The target is a GIY-YIG domain-containing protein from the Patescibacteria group.

Target sequence: MHPCLYVLKSLKNGRFYIGSTSDLERRLKEHFGNKSKYTRETGPYKIVFSQIYETLHEARRAEKWLKSLKDRSFIVRIIQSGRLEKKF

Starting nanobody, numbered sequentially along the chain: QVQLQESGGGLVEAGGSLRLSCLGSGLIASLYKMGWFRQAPGKEREFVASIWTRIGFTNYADSVKGRFTISRDNAKNTVYLQMSSLKPEDTAVYYCAGELRASRWVWGQGTQVTVSS

Folding the sequences together gives this model.
Amino acid sequence: MHPCLYVLKSLKNGRFYIGSTSDLERRLKEHFGNKSKYTRETGPYKIVFSQIYETLHEARRAEKWLKSLKDRSFIVRIIQSGRLEKKF
Amino acid sequence: QVQLQESGGGLVEAGGSLRLSCLGSGLIASLYKMGWFRQAPGKEREFVASIWTRIGFTNYADSVKGRFTISRDNAKNTVYLQMSSLKPEDTAVYYCAGELRASRWVWGQGTQVTVSS
């Protein structure tokens, strides 16, 4: 599977959640859960950014670094540009 | 090697609609996410919409939400961008893109969309 950094946005309160995984598909199923009893829309989260790395270690470093910034405006900027240019 | 070919661009009046197509060839199974970006003259390339190829989730830039729809036809290896309620601000070169490993992207050559007022 593809190691990646990802960012989710809460549909309820707009907060960003930053993570990394070796399998984004499985991780998103875990985050979103089963929606059959409610609306057909996605759960309280939507994915707004992802970026694939060569190794999970790199993705984990990217996650840790992005969390450490505590900088919402920077997260908005990478969502708009579609990439995070810092090396890990 | 993966190749992406856009089509469907052109000139359209404000309020009109246009459907862009992106045909993929080669090792398209290696693409985890496909999408559309656009670049207006003098501006940075910006995200428009994306679709995760296996799980089908979609994401849209706030500026196009509710007006544009991304979809895919896996049998035809094609991703579409249905654009409606077009505005002059949507004028740009639209690029189809696919994400590979190691933050690498495959890009199409771009197709011009011009929205006249």

All structures and outcomes below are computational predictions for the binding interface, not measurements.

## Trial 1: F57Y

The binder's Phe57, in CDR2, rests against target Leu28. The short version for F57Y: likely better binding. Tyr57 packs against target Phe32 and Ile47 and hydrogen-bonds to the Ile47 backbone, so the hydroxyl may add a polar anchor in this setting. The variant becomes the reference.

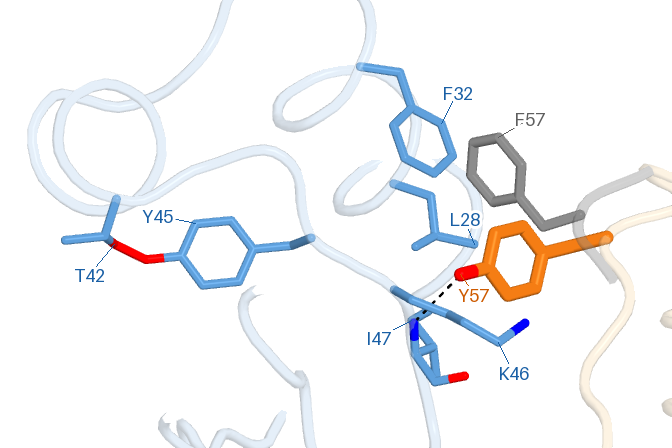
F57Y near target Leu28, Phe32 and Ile47, with the old side chain gray, the new one orange and target residues blue. Each close-up shows one of several predicted models, with close polar atoms joined by dashes; the text follows the consensus of the predictions, so the two can differ.

## Trial 2: R54Q

Arg54, in CDR2, forms a salt bridge with target Glu25. The binder with R54Q should bind less avidly than the reference. Gln54 finds no stable partner, and binder Tyr57 loses contact with target Ile47. A neutral amide probably cannot replace the charge pairing. Arg54 stays.

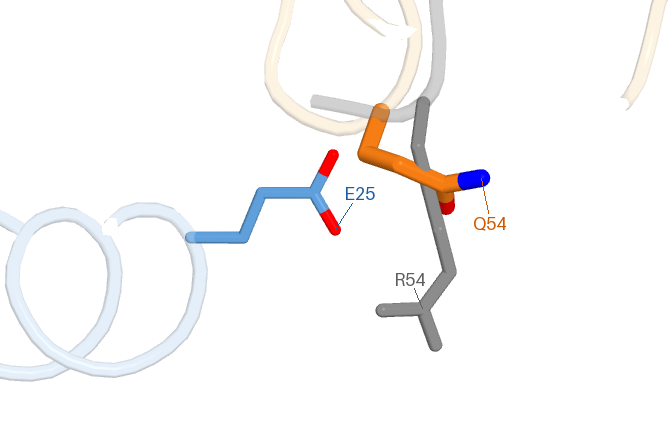
R54Q beside target Glu25.

## Trial 3: W105K

The binder's Trp105, in CDR3, only grazes target Arg83. Under W105K, predicted affinity moves downward. The variant cannot be placed reliably on the target. A positive charge near Arg83 may be unfavorable, or the indole may support the binder's own structure. Trp105 is retained.

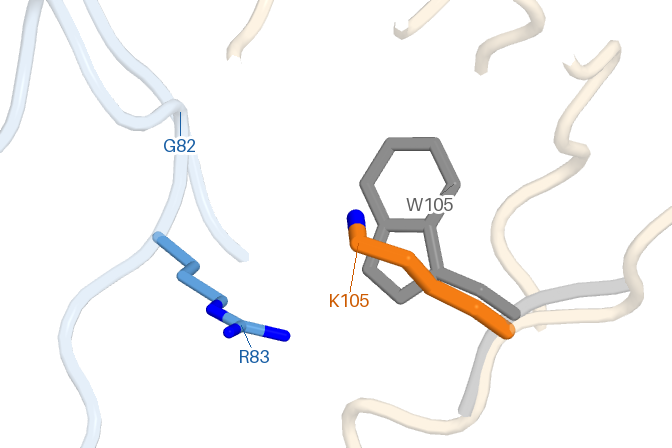
W105K near target Gly82 and Arg83.

## Trial 4: Y32V

The binder's Tyr32, in CDR1, lies against target His2 and Ile52. The Y32V variant's affinity probably rises above that of the reference. Val32 keeps both contacts, while in CDR2 Trp52 gains packing with target Glu25, and Ile55 and Tyr57 with target Leu28. The compact side chain may let the neighboring loop settle closer. Y32V is carried forward.

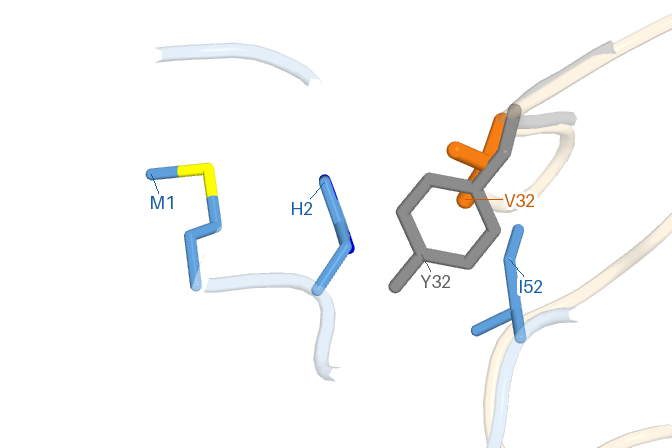
Y32V with target Met1, His2 and Ile52.

## Trial 5: S103G

Ser103, in CDR3, hydrogen-bonds to the backbone of target Ile52. In the presence of S103G, modelled binding appears enhanced. Gly103 merely brushes target Ile52 and Tyr53, and binder Ala102 leaves target Glu54. These losses do not explain the gain, though glycine may permit a less strained loop. S103G joins the reference.

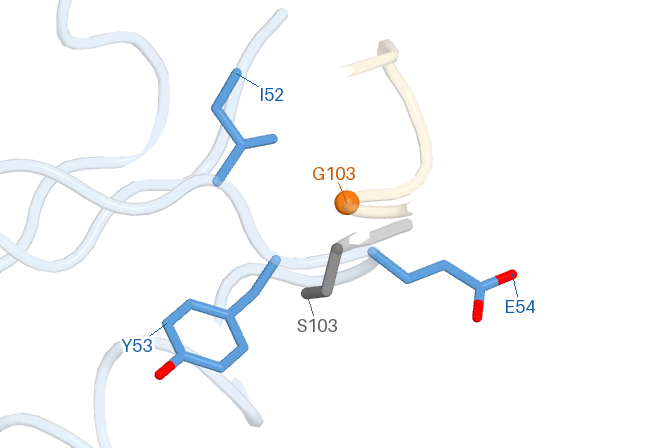
S103G near target Ile52, Tyr53 and Glu54.

## Trial 6: Y57F

In the current reference, binder Tyr57 packs against target Leu28 and Ile47. The short version for the reversion Y57F: likely worse binding. Phe57 touches target Leu28 and Phe32 but not Ile47, and the binder's framework Phe37 loses target Gly82. Here the hydroxyl may help orient the ring toward Ile47. Tyr57 stays.

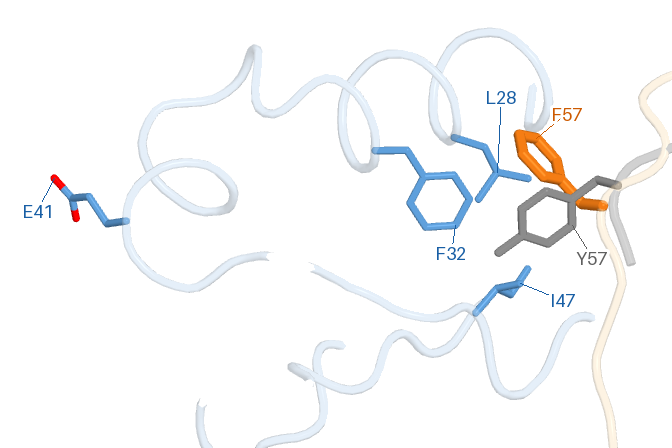
Y57F among target Leu28, Phe32, Glu41 and Ile47.

## Trial 7: L100I

Leu100, in CDR3, makes only marginal contact with target Ile52. The binder with L100I should bind far less avidly than the reference. Ile100 is equally peripheral, and binder Phe37 loses its contact with target Gly82. So small a change in contacts does not account for the drop; leucine may instead help shape CDR3. The mutation is discarded.

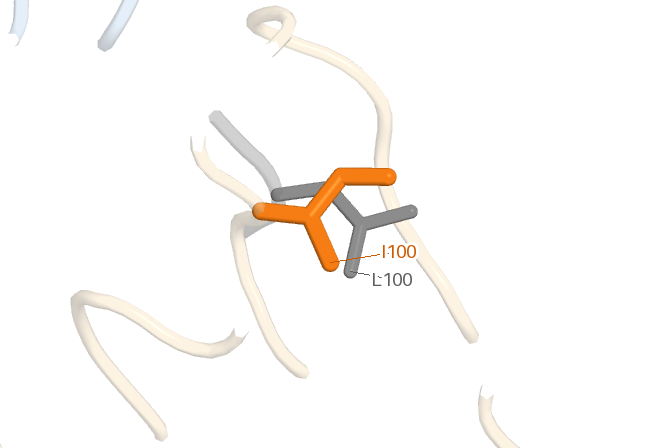
L100I, with no target residue close enough to be drawn.

## Trial 8: K33Y

The binder's Lys33, in CDR1, hydrogen-bonds to both the backbone and the side chain of target Ser50. Under K33Y, predicted affinity moves sharply downward. No dependable binding arrangement emerges. A rigid aromatic ring probably cannot reproduce the bonds made by lysine's flexible, amine-tipped chain. Lys33 is kept.

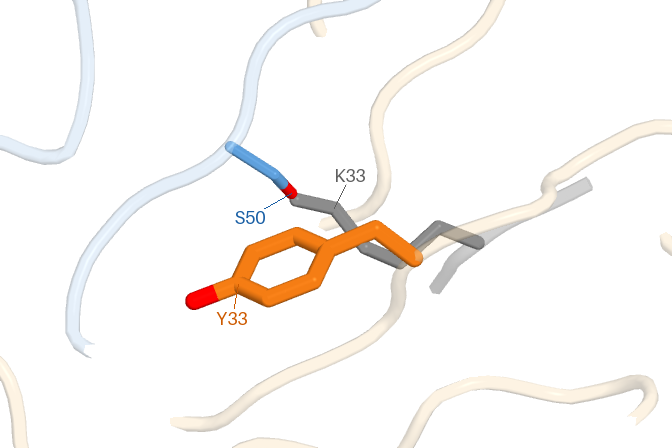
K33Y beside target Ser50.

## Trial 9: I55R

The binder's Ile55, in CDR2, sits against target Glu25 and Leu28. The I55R variant's affinity probably sinks far below that of the reference. Arg55 packs against Glu25 and forms a salt bridge with it, but gives up Leu28. Binder Tyr57 trades target Ile47 for Glu25, and binder Asn59 gains target Val48. Nonpolar packing seems to be worth more here than a new ion pair. Ile55 remains.

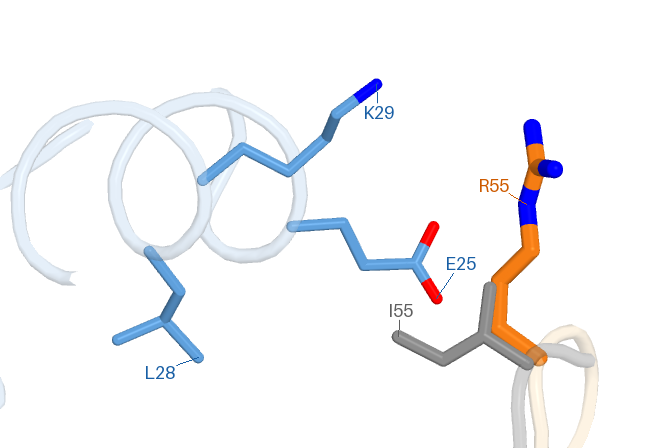
I55R with target Glu25, Leu28 and Lys29.

## Trial 10: I55E

This mutation places an acid where binder Ile55 meets target Glu25 and Leu28. In the presence of I55E, modelled binding appears greatly diminished. The position of the variant on the target is uncertain. Glutamate presumably sacrifices hydrophobic packing and may also repel Glu25. With both charges disfavored, the reference keeps Ile55.

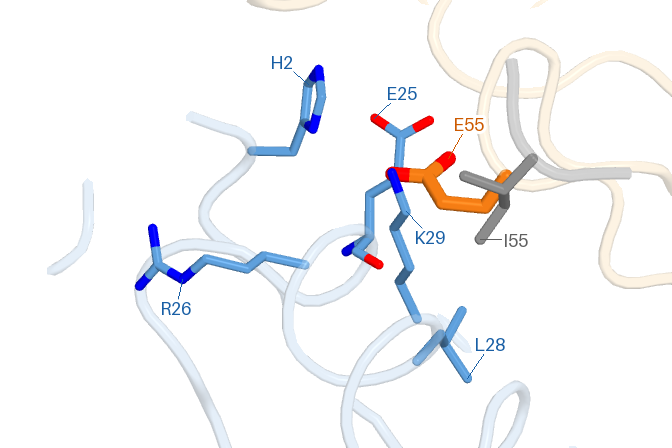
I55E laid onto the earlier design's pose, near target Glu25, Leu28 and Lys29.

## Trial 11: Y57W

Tryptophan enlarges the ring of binder Tyr57, which contacts target Leu28 and Ile47. The short version for Y57W: likely much worse binding. Trp57 lies against target Leu24, Glu25 and Leu28, away from Ile47. The indole may be too large for the site tyrosine occupies. It is not adopted.

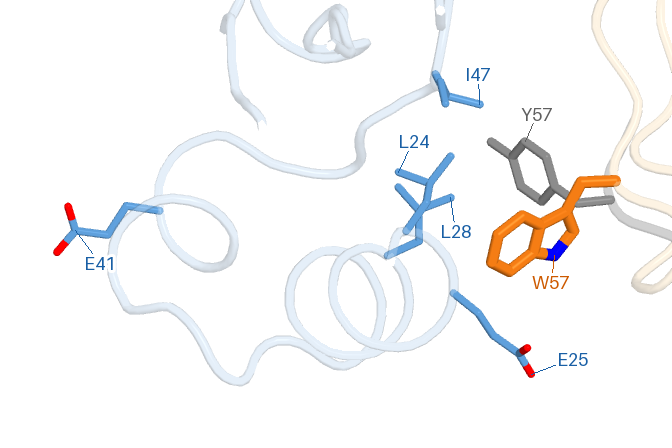
Y57W among target Leu24, Glu25, Leu28 and Ile47.

## Trial 12: R101S

Arg101, in CDR3, leans on target His2. The binder with R101S should bind more avidly than the reference. Ser101 packs against target Ile52 and Tyr53 and hydrogen-bonds to target Glu54. Binder Ala102 gains a backbone-to-backbone hydrogen bond with Ile52 and contact with Tyr53, although binder Val32 loses Ile52 and binder Phe37 loses target Gly82. The smaller residue probably lets CDR3 lie along the end of this target strand. R101S enters the reference.

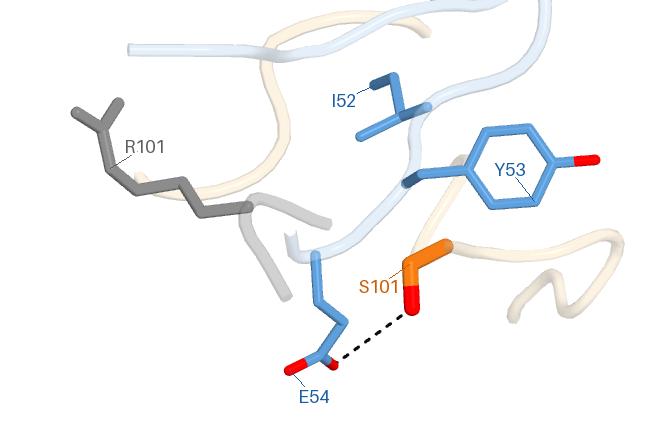
R101S with target Ile52, Tyr53 and Glu54, the old binder laid onto the new pose.

## Trial 13: Y57F

Binder Tyr57 now packs against target Leu28, Phe32 and Ile47 and hydrogen-bonds to the Ile47 backbone. Under Y57F, predicted affinity hardly moves. Phe57 loses the hydrogen bond but keeps all three packing partners, and binder Ser101 adds packing with target Glu54. The hydroxyl seems dispensable when the ring reaches Ile47 without it, which it does not in trial 6. The reference retains Tyr57.

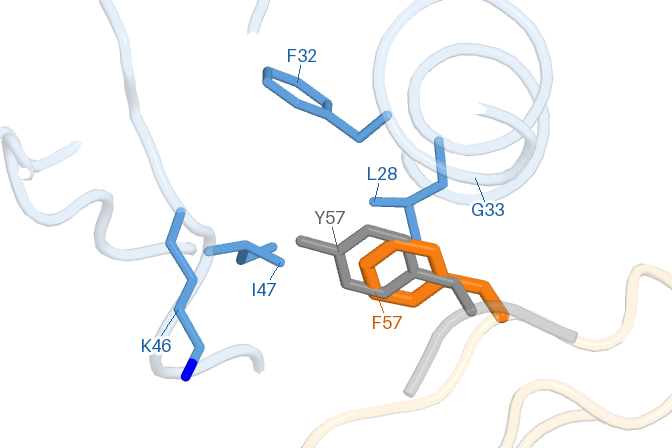
Y57F with target Leu28, Phe32 and Ile47.

## Trial 14: V32L

The binder's Val32 at this stage contacts only target His2. The V32L variant's affinity probably sinks far below that of the reference. Leu32 touches His2 and also target Ile52, so the contacts alone do not explain the loss. Together with trial 4, the result suggests that the position suits a short side chain better than a bulkier one. Val32 stays.

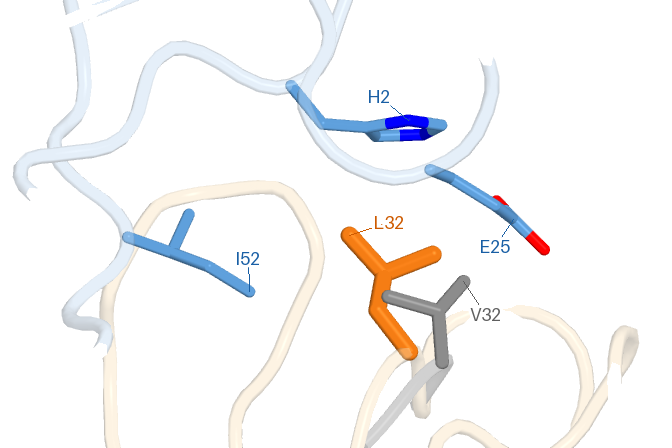
V32L near target His2, Glu25 and Ile52.

## Trial 15: Y57G

This mutation removes the binder side chain that meets target Leu28, Phe32 and Ile47 and bonds to the Ile47 backbone. In the presence of Y57G, modelled binding appears diminished. Gly57 scarcely reaches Ile47, and the binder shifts. Its Lys33 loses the bond to the target Ser50 side chain, while its Trp52 picks up Ile47. Its framework Phe47 exchanges a backbone bond to target Gln80 and contact with Gly82 for packing against Gln80 and Ser81. The ring at position 57 probably helps hold the whole binder in register, and it is kept.

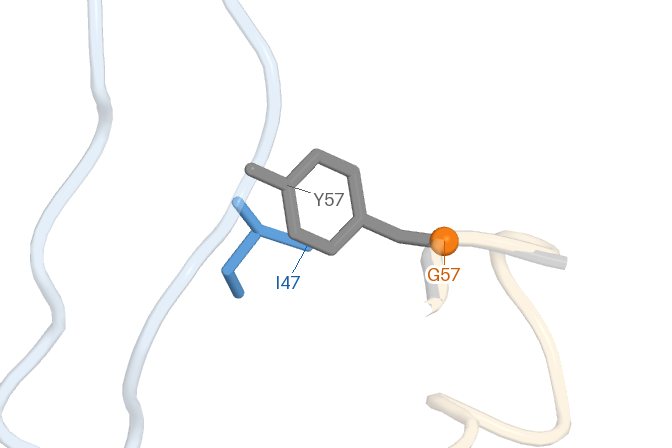
Y57G beside target Ile47, the old binder laid onto the new pose.

## Trial 16: R54N

The binder's Arg54 still pairs with target Glu25. The short version for R54N: likely worse binding. Asn54 makes no persistent contact. Binder Trp52 loses target Glu25 and Leu28, and binder Ile55 also loses Leu28. A new hydrogen bond from Trp52 to target Ser50 and packing of binder Ser101 against target Glu54 evidently do not compensate. As with glutamine, the missing salt bridge is the likely cause. Arg54 remains.

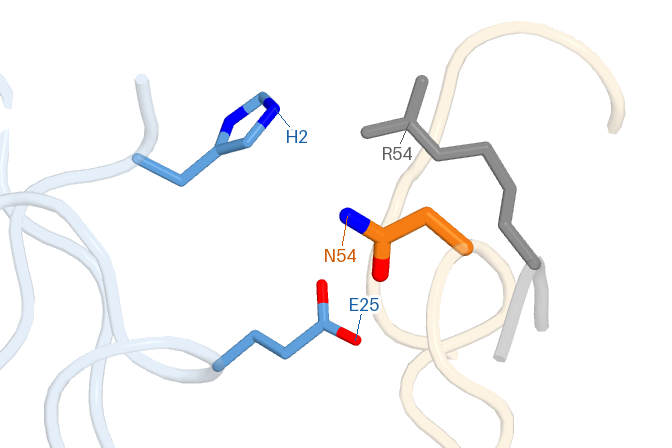
R54N near target His2 and Glu25.

## Trial 17: K33G

Glycine replaces Lys33, the binder residue that bonds to the backbone and side chain of target Ser50. The binder with K33G should bind far less avidly than the reference. Its placement on the target is unreliable. Since both a large ring and no side chain fare poorly, the likely requirement is lysine's hydrogen bonding rather than a particular size. The reference is unchanged.

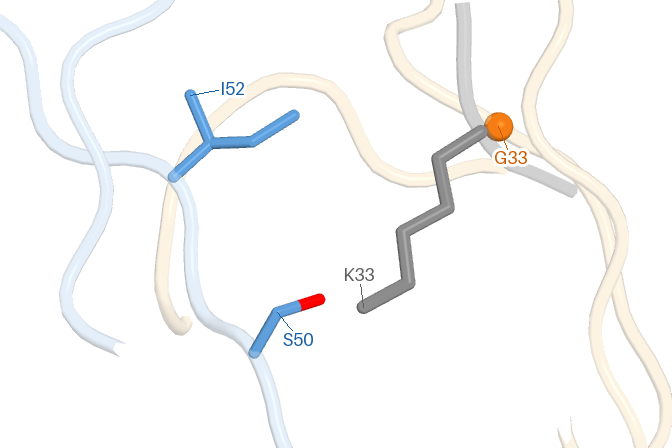
K33G laid onto the earlier design's pose, near target Ser50 and Ile52.

## Trial 18: L100N

The binder's Leu100 again only skims target Ile52. Under L100N, predicted affinity moves downward. Asn100 is just as remote, but its neighbors change: binder Ser101 and Ala102 lose target Tyr53, and Ala102 loses its backbone bond to Ile52, although binder Val32 regains Ile52. As with isoleucine, the effect may be indirect, through the conformation of CDR3. Leu100 is retained.

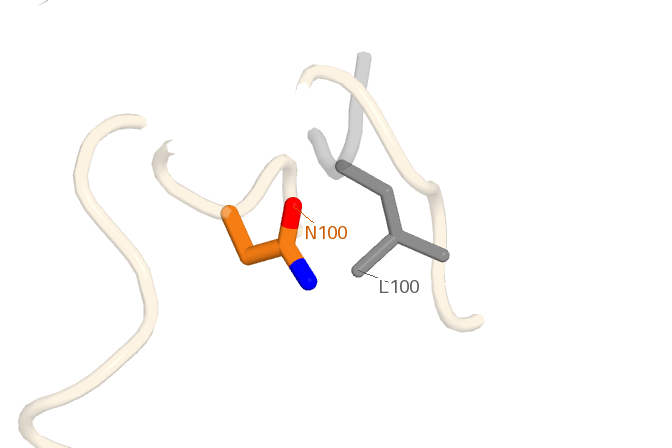
L100N, with no target residue near enough to be shown.

## Trial 19: Y57W

Tryptophan is now tested with Ser101 present, where binder Tyr57 contacts target Leu28, Phe32 and Ile47 and bonds to the Ile47 backbone. The Y57W variant's affinity probably sinks below that of the reference. Trp57 keeps Leu28 but turns toward target Tyr38 and Arg40. Binder Trp52 loses target Glu25, Leu28 and Ile52, while binder Val32 and Ser101 gain packing with target Ile52 and Glu54, respectively. The indole again seems too large to sit against Ile47. Tyr57 stays.

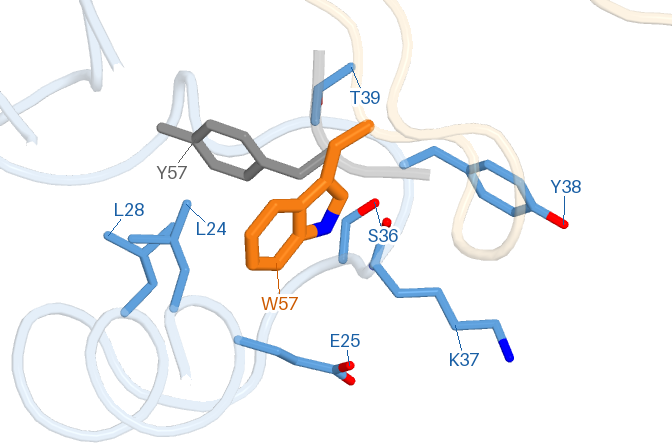
Y57W near target Leu24, Glu25, Leu28 and Tyr38.

## The resulting design and the target's preferences

The best design is the reference established in trial 12, carrying Y32V, F57Y, R101S and S103G. It is predicted to bind far better than the starting nanobody, with a confidently modelled interface.

Final sequence: QVQLQESGGGLVEAGGSLRLSCLGSGLIASLVKMGWFRQAPGKEREFVASIWTRIGYTNYADSVKGRFTISRDNAKNTVYLQMSSLKPEDTAVYYCAGELSAGRWVWGQGTQVTVSS

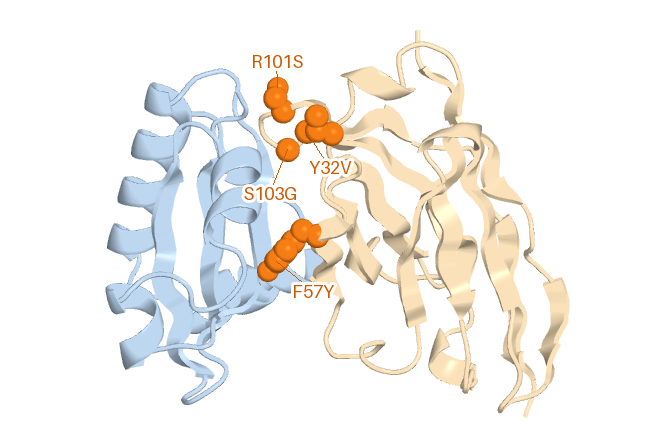
The final complex, with the target pale blue, the binder pale orange and side chains that differ from the start as orange spheres.

Against the target helix bearing Glu25 and Leu28, the predictions favor a largely nonpolar CDR2 surface with one well-placed positive charge. Binder Trp52 and Ile55 supply the packing, and Arg54 pairs with target Glu25. Binder position 57 suits a six-membered aromatic ring reaching target Leu28, Phe32 and Ile47, with tyrosine matching or exceeding phenylalanine depending on the background.

Along the target segment from Val48 to Glu54, the predictions favor hydrogen bonding, much of it to the backbone. Binder Lys33 holds target Ser50, Asn59 bonds to target Val48, and Glu99 and Ala102 bond to target Ile52, while Ser101 and Arg104 engage target Glu54. Small residues at binder positions 32, 101 and 103 are preferred. Binder Phe47 and Trp105 extend the interface to target Gln80, Gly82 and Arg83.

The predictions argue against neutral amides at binder position 54, either charge at 55, tryptophan or glycine at 57, bulkier residues at 32, and replacing Lys33. They also favor keeping Leu100 and Trp105, whose importance exceeds what their sparse target contacts suggest.